Scientist: The target is the killer suppression protein HigA from Gordonia namibiensis: MIVRYGSGKDRKLASDMKLARRDLGDQQAKGLAKRIKQLESADTLGDVFPPAPGKWHWLTGDRAGQAAGTIKDGLRLIIEPNNGEENPPRDATVVTVVEVSEHYEKRR

The starting binder is this nanobody, with residues numbered sequentially along each chain: EVQLQASGGGLVQAGGSLRLSCAASRSTSVIYRRGWYRQAPGKQRELVASITRAGNTEYPDSVKGRFAISRDNAENTVYLQMNSLKPEDTAVYYCNTSLLFRDDFWGQGTQVTVSS

Predicted structure:
């Protein structure tokens, strides 16, 4: 899939392992890179959901329409599909990275 | 959505010390860098100190050895210890929080005035 970022700084942090290790530490930088590579290698957003690794799932509440995948030690990569209202989110071929979060908004 | 509250500024004589603090509101967003910047009238905002999530610090040569950034993760607060203050350190000091994949958040600023 095409993975979009809000800025060039964000793109560099997602792709430059030296910078990511400096800012996040070694384990979290590796975990982030693994989730990003999974997104880039998948054909559609639906392909990253279980049984694929990463425990990808839909969020609810204020984050409805966003999905989360596990990075490391309670950190999660939050993404949103770049699809129209007419298209199923699982068929998205473009996703935008929203943030990294330490907790679910809801337990599910 | 991260709210920053900076404090600890004021008037001090040259050679004196101040300690700034910046509390951040709790958020589930991951902070990868926290820092202090300053801006004097007619000048551009400049980095004074930063600390990353991994614990790496950065200082410009103008303050290295005199200023120290530290953090208290339990209180979600960063501090700037400023020693051996000089009149050229007079500026508004801003705290900053950098979030992964999101825009930075900035505090209101606190005035530091160093008299000769």
């Amino acid at each position: 899939m095409i993975v979009r970022y809000g800025s060039g700084k964000d793109r560099k942090l997602a792709s430059d392992m030296k910078l990511a290790r400096r800012d996040l530490g070694d384990q979290q930088a590796k975990g982030l890179a693994k989730r990003i590579k999974q997104l880039e290698s998948a054909d559609t957003l639906g392909d990253v959901f279980p049984p694929a690794p990463g425990k990808w799932h839909w969020l609810t509440g204020d984050r409805a329409g966003q999905a989360a995948g596990t990075i490391k030690d309670g950190l999660r990569l939050i993404i949103e599909p770049n699809n129209g209202e007419e298209n199923p989110p699982r068929d998205a071929t473009v996703v935008t990275v929203v943030e990294v979060s330490e907790h679910y908004e809801k337990r599910r | 959505e991260v709210q920053l509250q900076a404090s600890g500024g004021g008037l001090v004589q040259a050679g004196g010390s101040l300690r700034l603090s910046c509390a951040a509101s709790r958020s589930t967003s991951v902070i990868y860098r926290r820092g202090w910047y300053r801006q004097a009238p007619g000048k551009q905002r400049e980095l004074v100190a930063s600390i990353t999530r991994a614990g790496n610090t950065e200082y410009p040569d103008s303050v290295k050895g005199r200023f120290a950034i530290s953090r208290d993760n339990a209180e979600n607060t960063v501090y700037l210890q400023m020693n051996s203050l000089k009149p050229e350190d007079t500026a508004v000091y801003y705290c900053n929080t950098s979030l992964l994949f999101r825009d930075d958040f900035w505090g209101q600023g606190t005035q530091v005035t160093v008299s000769s």

All structures and outcomes here are computed predictions about the interface, not measurements.

What happens when we change the binder's Leu100 to Trp, in CDR3?

Colleague: Computed binding goes down sharply. The leucine rests against the target's Leu13, Leu24 and Val100, and with tryptophan there is no reliable prediction of how the binder sits. This hydrophobic patch may have too little room for a rigid double ring. The starting sequence remains the working design.

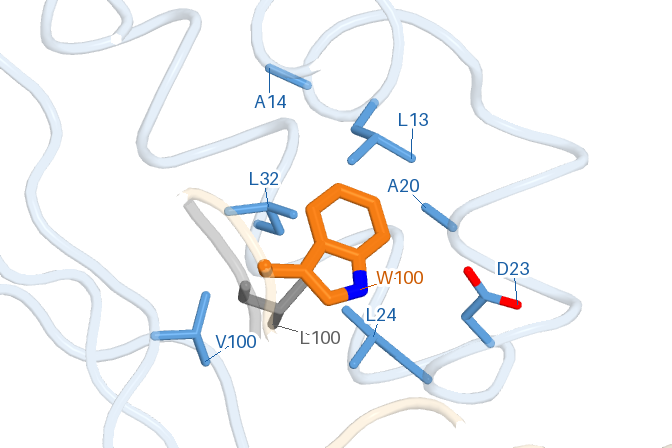
Binder Leu100 to Trp, with the old side chain in gray, the new one in orange, and target residues including Leu13, Leu24 and Val100 in blue. Each close-up shows one of several predicted models, with close polar atoms joined by dashes; the text goes by what most predictions agree on, which may be fewer bonds.

Scientist: What about Val30 to Lys, in CDR1?

Colleague: Computed binding goes down, so valine stays. Its backbone hydrogen-bonds to the backbone of the target's Val100, and it lies against that residue and Ser101. The lysine variant cannot be placed with certainty. A short, branched side chain plausibly suits this close backbone pairing better than a long, charged one.

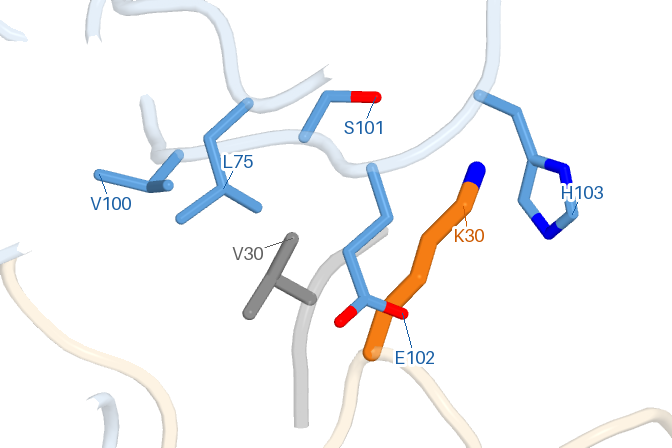
Binder Val30 to Lys, with target Leu75, Val100, Ser101 and Glu102.

Scientist: And Ala54 to Arg, in CDR2?

Colleague: Computed binding is about the same. Alanine makes a backbone hydrogen bond with the target's Asp23, whereas arginine lies along Asp23, Leu24 and Gly25. The binder picks up contacts with the target's Asp16 and Leu19, but its Thr52 and Arg53 lose hydrogen bonds. The gains and losses seem to cancel, and the working design keeps alanine.

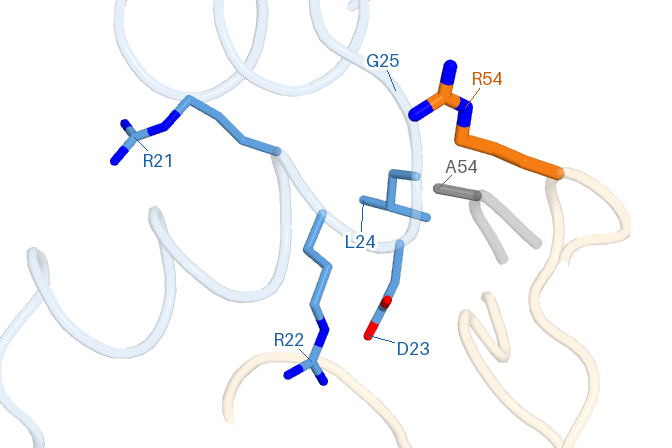
Binder Ala54 to Arg, with the target stretch from Arg21 to Gly25.

Scientist: How does Arg102 to His fare, in CDR3?

Colleague: It sends computed binding far down and is set aside. The arginine touches the target's Glu99 and forms a salt bridge with it, while the histidine variant has no dependable bound arrangement. Histidine is shorter and mostly neutral, but this result cannot tell us whether the missing charge or an awkwardly placed ring is responsible.

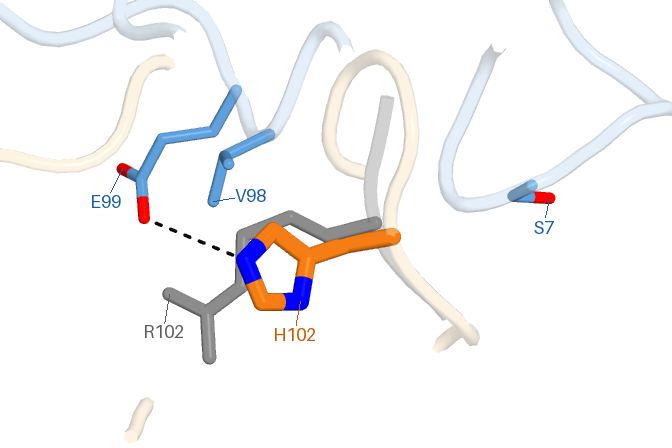
Binder Arg102 to His, with target Ser7, Val98 and Glu99.

Scientist: Suppose we change the binder's Leu100 to Asn.

Colleague: Computed binding goes down steeply, and leucine stays. Where leucine meets the target's Leu13, Leu24 and Val100, no trustworthy contacts can be assigned to asparagine. It is close to leucine in size but polar. Taken with the tryptophan result, that suggests the patch needs both hydrophobic character and moderate bulk.

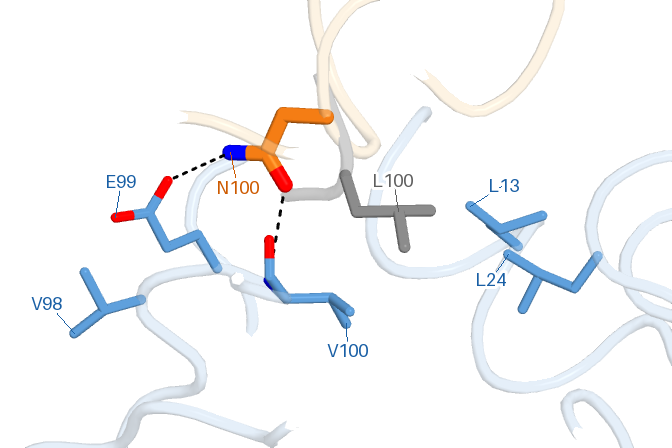
Binder Leu100 to Asn, with target residues including Leu13, Leu24 and Val100.

Scientist: What does Phe101 to Arg do, next door in CDR3?

Colleague: Computed binding goes down a long way. The phenylalanine nestles among the target's Tyr5, Asp10, Ala14, Leu32, Val97, Glu99 and Val100, and with arginine the binder's position becomes uncertain. Despite the two acidic residues, much of this site is nonpolar, so it probably suits an aromatic ring better than a charge that must shed water to enter. Phenylalanine is kept.

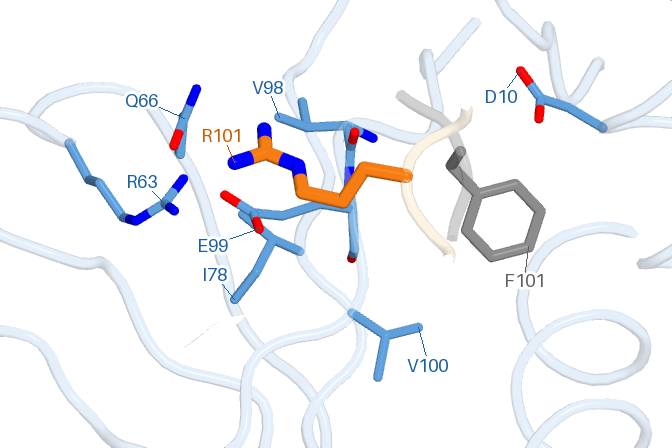
Binder Phe101 to Arg, with the variant laid onto the earlier design's pose and target residues including Asp10, Glu99 and Val100.

Scientist: And Arg53 to Asn, in CDR2?

Colleague: Computed binding probably goes down, though there is some doubt. On the target, arginine makes a backbone hydrogen bond with Asp23, leans on Leu24, hydrogen-bonds to Gln28 and forms a salt bridge with Glu102. Asparagine only grazes Asp23, apparently lacking the reach for the rest. The binder's Ala54 also loses its backbone bond, although Tyr32 gains contact with the target's Leu24. Arginine stays.

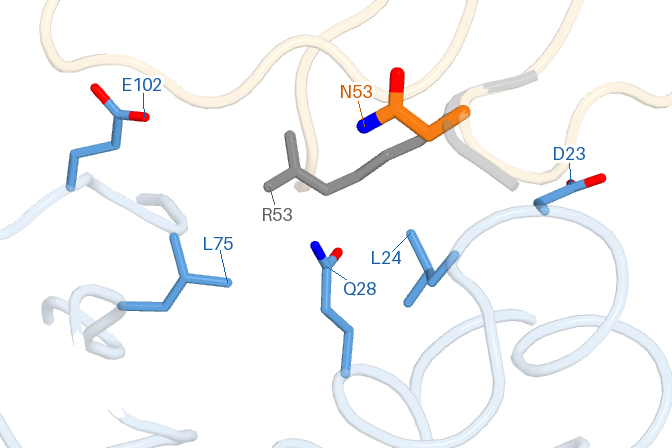
Binder Arg53 to Asn, with target Asp23, Leu24, Gln28 and Glu102.

Scientist: What comes of Ser29 to His, in CDR1?

Colleague: Computed binding is essentially unchanged. Histidine keeps serine's hydrogen bond to the target's Glu99 and also rests against it. The binder shifts, gaining contacts with the target's Asp16, Leu19 and Glu102 while its Thr52 and Arg53 give up hydrogen bonds. A larger polar residue seems tolerated without net benefit, so serine remains.

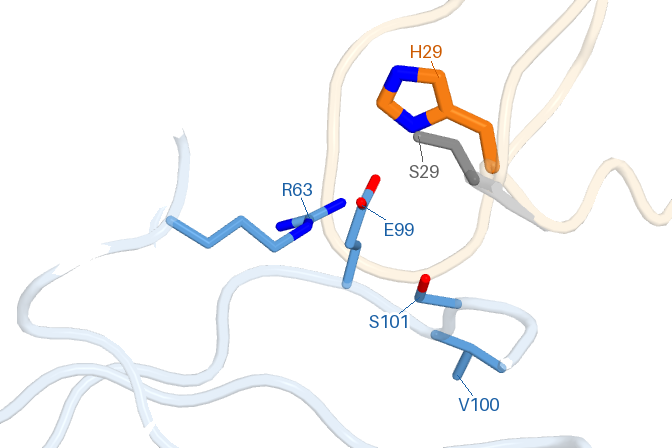
Binder Ser29 to His, with target Arg63, Glu99, Val100 and Ser101.

Scientist: How about Thr52 to Lys, in CDR2?

Colleague: Computed binding goes up sharply. Threonine touches the target's Asp23 and hydrogen-bonds to the backbone of Arg22. Lysine stays against Asp23 and adds a salt bridge to it, which seems to outweigh bringing a positive charge close to Arg22.

The binder's Tyr32 also gains a hydrogen bond to the target's Asp23 and contacts with Asp10 and Leu24. In exchange, the binder's Asn56 loses its bond to the Arg22 backbone, and Phe101 loses touch with the target's Ala14 and Glu99. This variant becomes the working design.

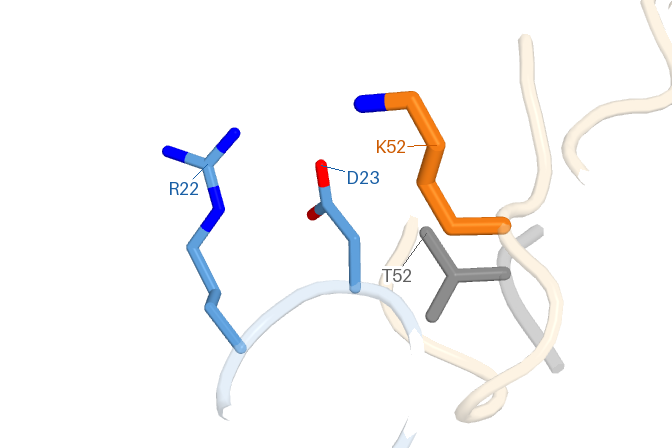
Binder Thr52 to Lys, with target Arg22 and Asp23.

Scientist: With Lys52 in place, what does Ala54 to Gly do in the same loop?

Colleague: Computed binding goes down heavily. Glycine preserves the backbone hydrogen bond with the target's Asp23 but loses alanine's snug contact with Asp23 and Leu24. Hydrogen bonds from the binder's Asn56 to the target's Asp23, and from its Arg102 to the target's Ser7, also disappear. The methyl group may both fill a small space and restrain the loop, and we keep it.

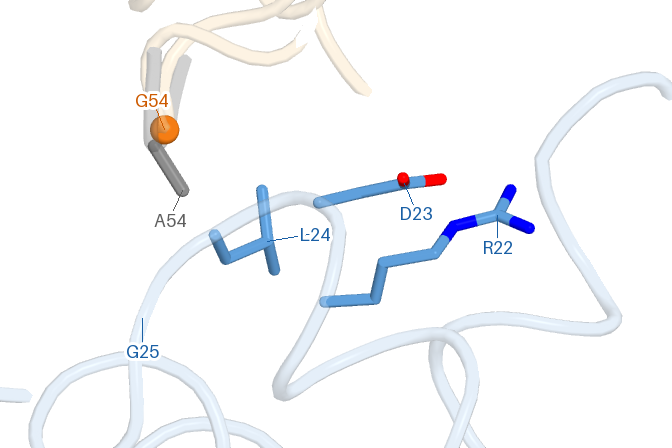
Binder Ala54 to Gly, with target Arg22, Asp23, Leu24 and Gly25.

Scientist: What about Thr28 to Asn, in CDR1?

Colleague: That takes computed binding far down, so threonine stays. Both residues use their backbone to hydrogen-bond with the target's Ser101 and Glu102, so the local contacts don't explain it. Farther away, the binder's Arg53, Asn56 and Ser98 lose contacts with the target's Leu24, Asp23 and Lys9, respectively, while Phe101 regains the target's Glu99. The effect may be indirect.

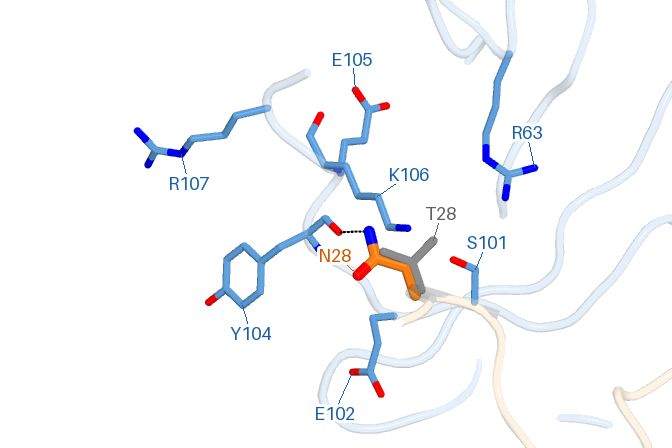
Binder Thr28 to Asn, with target residues including Ser101, Glu102 and Tyr104.

Scientist: And Tyr32 to Phe, also in CDR1?

Colleague: Computed binding goes down by a wide margin. Either ring touches the target's Asp10, Leu13, Asp23 and Leu24, but phenylalanine lacks the hydroxyl that hydrogen-bonds to Asp23. The binder's Arg53 also loses the target's Leu24, and its Arg102 loses the backbone bond to the target's Ser7. Since the ring contacts survive, the hydroxyl appears to matter greatly. Tyrosine is retained.

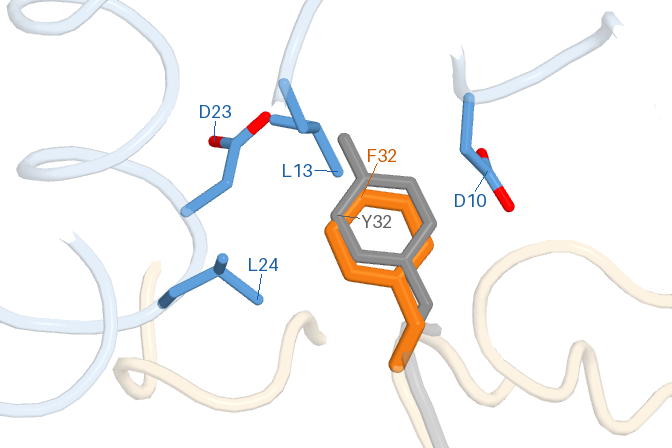
Binder Tyr32 to Phe, with target Asp10, Leu13, Asp23 and Leu24.

Scientist: What follows from Asn56 to Asp, in CDR2?

Colleague: Computed binding goes down sharply. In the working design, asparagine hydrogen-bonds to the target's Asp23, whereas aspartate makes no lasting contact. It has a similar shape but cannot donate that bond, and Asp23 probably repels it. The binder's Tyr32 also loses its bond to Asp23, and both Tyr32 and Arg53 come away from the target's Leu24. The substitution is dropped.

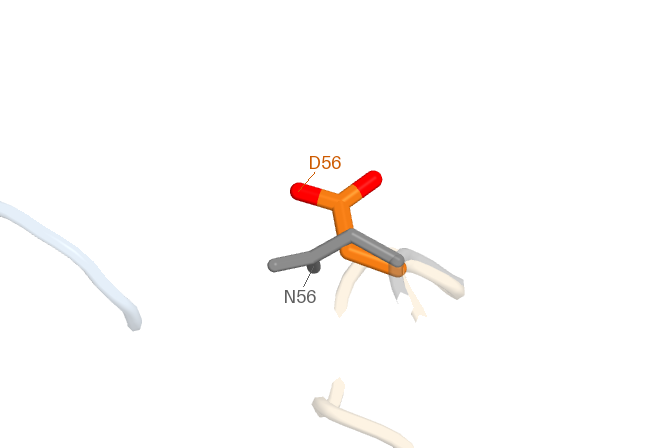
Binder Asn56 to Asp, with the old binder laid onto the new pose and no target residue close enough to be drawn.

Scientist: And Asn56 to Lys, at the same position?

Colleague: Computed binding again goes far down, and asparagine stays. Its hydrogen bond to the target's Asp23 has no identifiable replacement, because the variant's docking is unresolved. Lysine could in principle pair with an aspartate, but here it may be too long, or crowd positive charge near the binder's Lys52 and the target's Arg22. Both substitutions point toward a compact, neutral donor.

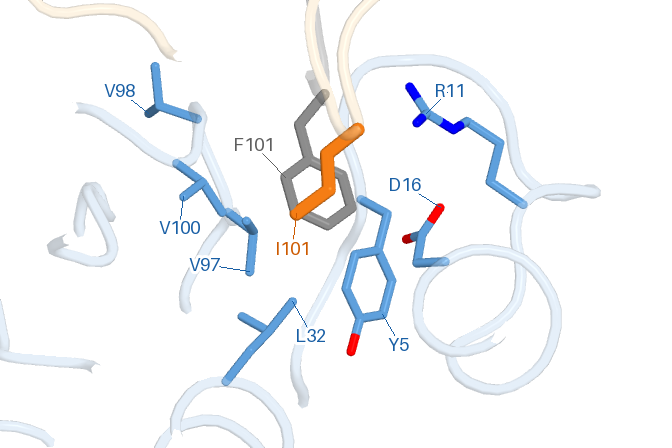
Binder Phe101 to Ile, with target residues including Tyr5, Leu32, Val97 and Val100.

Scientist: Between those two Asn56 variants comes Phe101 to Ile, in CDR3, on the same working design. How does it compare?

Colleague: Computed binding goes down steeply. Phenylalanine contacts the target's Tyr5, Asp10, Leu32, Val97 and Val100, and its backbone hydrogen-bonds to Ser7 and Asp10. With isoleucine, no clear binding mode emerges. Hydrophobicity alone seems insufficient without the broad, flat ring. The working design therefore takes neither Phe101 to Ile nor Asn56 to Lys.

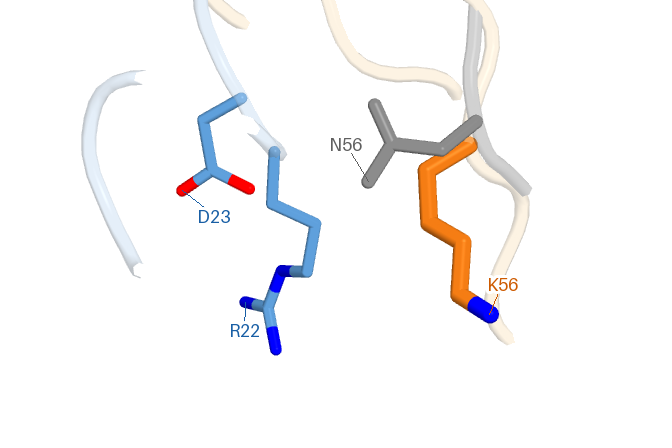
Binder Asn56 to Lys, with target Arg22 and Asp23.

Scientist: What happens with Arg102 to Gly, in CDR3?

Colleague: Computed binding goes up. Arginine has a salt bridge to the target's Glu99 and backbone hydrogen bonds to Ser7 and Lys9, while glycine merely brushes Asp10, Val98 and Glu99. However, the binder's Leu100 gains a backbone hydrogen bond with the target's Val100, and Phe101 gains contact with the target's Leu13 and Ala14. The binder's Tyr32 and Leu100 leave the target's Asp10, and Thr28 loses its bond to the target's Ser101.

Glycine's flexibility may let its neighbors settle in a way that histidine does not allow, although the histidine variant also lacks Lys52. Gly102 joins the working design.

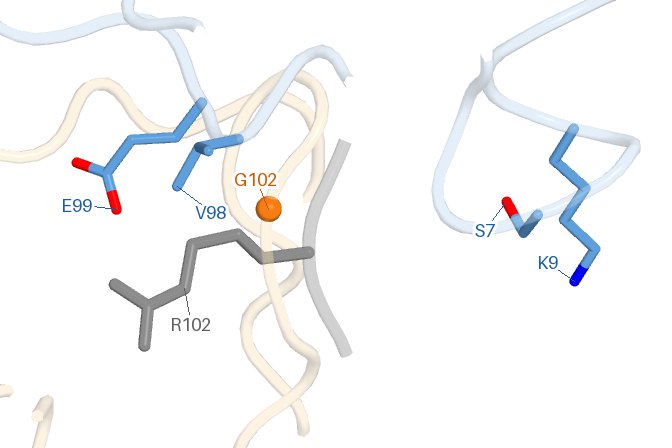
Binder Arg102 to Gly, with target Ser7, Lys9, Val98 and Glu99.

Scientist: Beside that glycine, what does Phe101 to Asn do?

Colleague: Computed binding goes down a great deal. The ring now sits among the target's Tyr5, Asp10, Leu13, Ala14, Leu32, Val97 and Glu99, and the asparagine variant cannot be positioned reliably. A small polar amide presumably cannot fill this largely hydrophobic site, so phenylalanine stays.

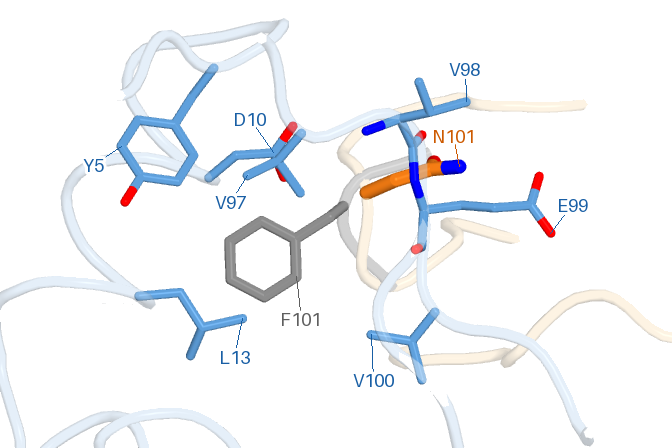
Binder Phe101 to Asn, with the variant laid onto the earlier design's pose and target residues including Tyr5, Asp10, Leu13 and Val97.

Scientist: And Tyr32 to Arg, in CDR1?

Colleague: It drives computed binding far down. Tyrosine lies against the target's Leu13, Asp23 and Leu24 while hydrogen-bonding to Asp23, and with arginine the predicted complex is too uncertain to read. Alongside the phenylalanine result, this suggests that the position needs ring and hydroxyl together. The working design is unchanged.

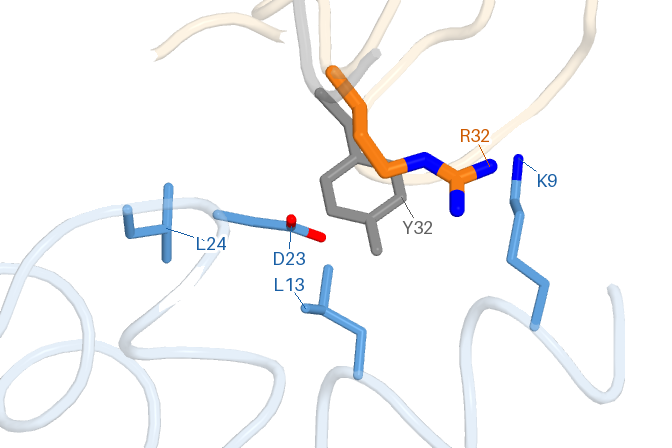
Binder Tyr32 to Arg, with target Lys9, Leu13, Asp23 and Leu24.

Scientist: Which design is best overall?

Colleague: The one carrying Thr52 to Lys and Arg102 to Gly. Its computed binding is far above that of the start, and its interface is confidently predicted. Its sequence is: EVQLQASGGGLVQAGGSLRLSCAASRSTSVIYRRGWYRQAPGKQRELVASIKRAGNTEYPDSVKGRFAISRDNAENTVYLQMNSLKPEDTAVYYCNTSLLFGDDFWGQGTQVTVSS

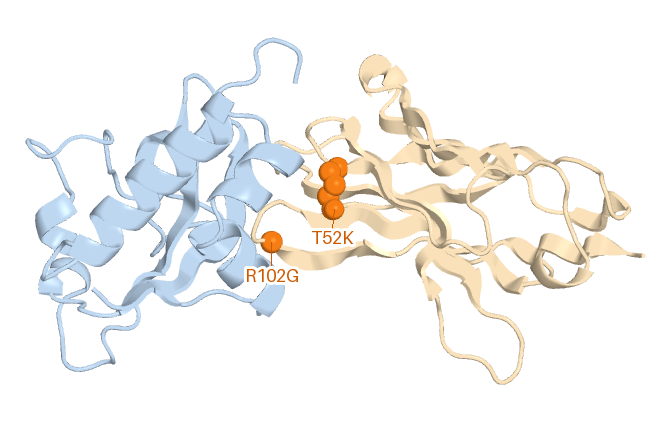
The whole final complex, with the target in pale blue, the binder in pale orange, and the side chains that differ from the start as orange spheres.

Scientist: So what does this target want from a binder?

Colleague: The predictions favor a hydrophobic anchor in CDR3, with a medium-sized Leu100 against the target's Leu24 and Val100, and an aromatic Phe101 among the target's Tyr5, Leu13, Ala14, Leu32 and Val97. With Lys52 present, they favor glycine at binder position 102, even at the cost of a salt bridge.

They also favor surrounding the target's Asp23 with the positive charge of Lys52, the hydroxyl of Tyr32, the neutral amide of Asn56, and the backbone and methyl group of Ala54. The binder's long Arg53 probably helps by reaching the target's Leu24 and Gln28. In CDR1, Thr28 and Val30 pair with the target's backbone at Glu102 and Val100, and these short, branched residues are preferred to the replacements tried.

Histidine at binder position 29 and arginine at 54 look neutral in the starting design. The predictions argue against bulk or polarity at 100, replacing the ring at 101, histidine at 102, either charge at 56, and removing the hydroxyl at 32 or the methyl at 54.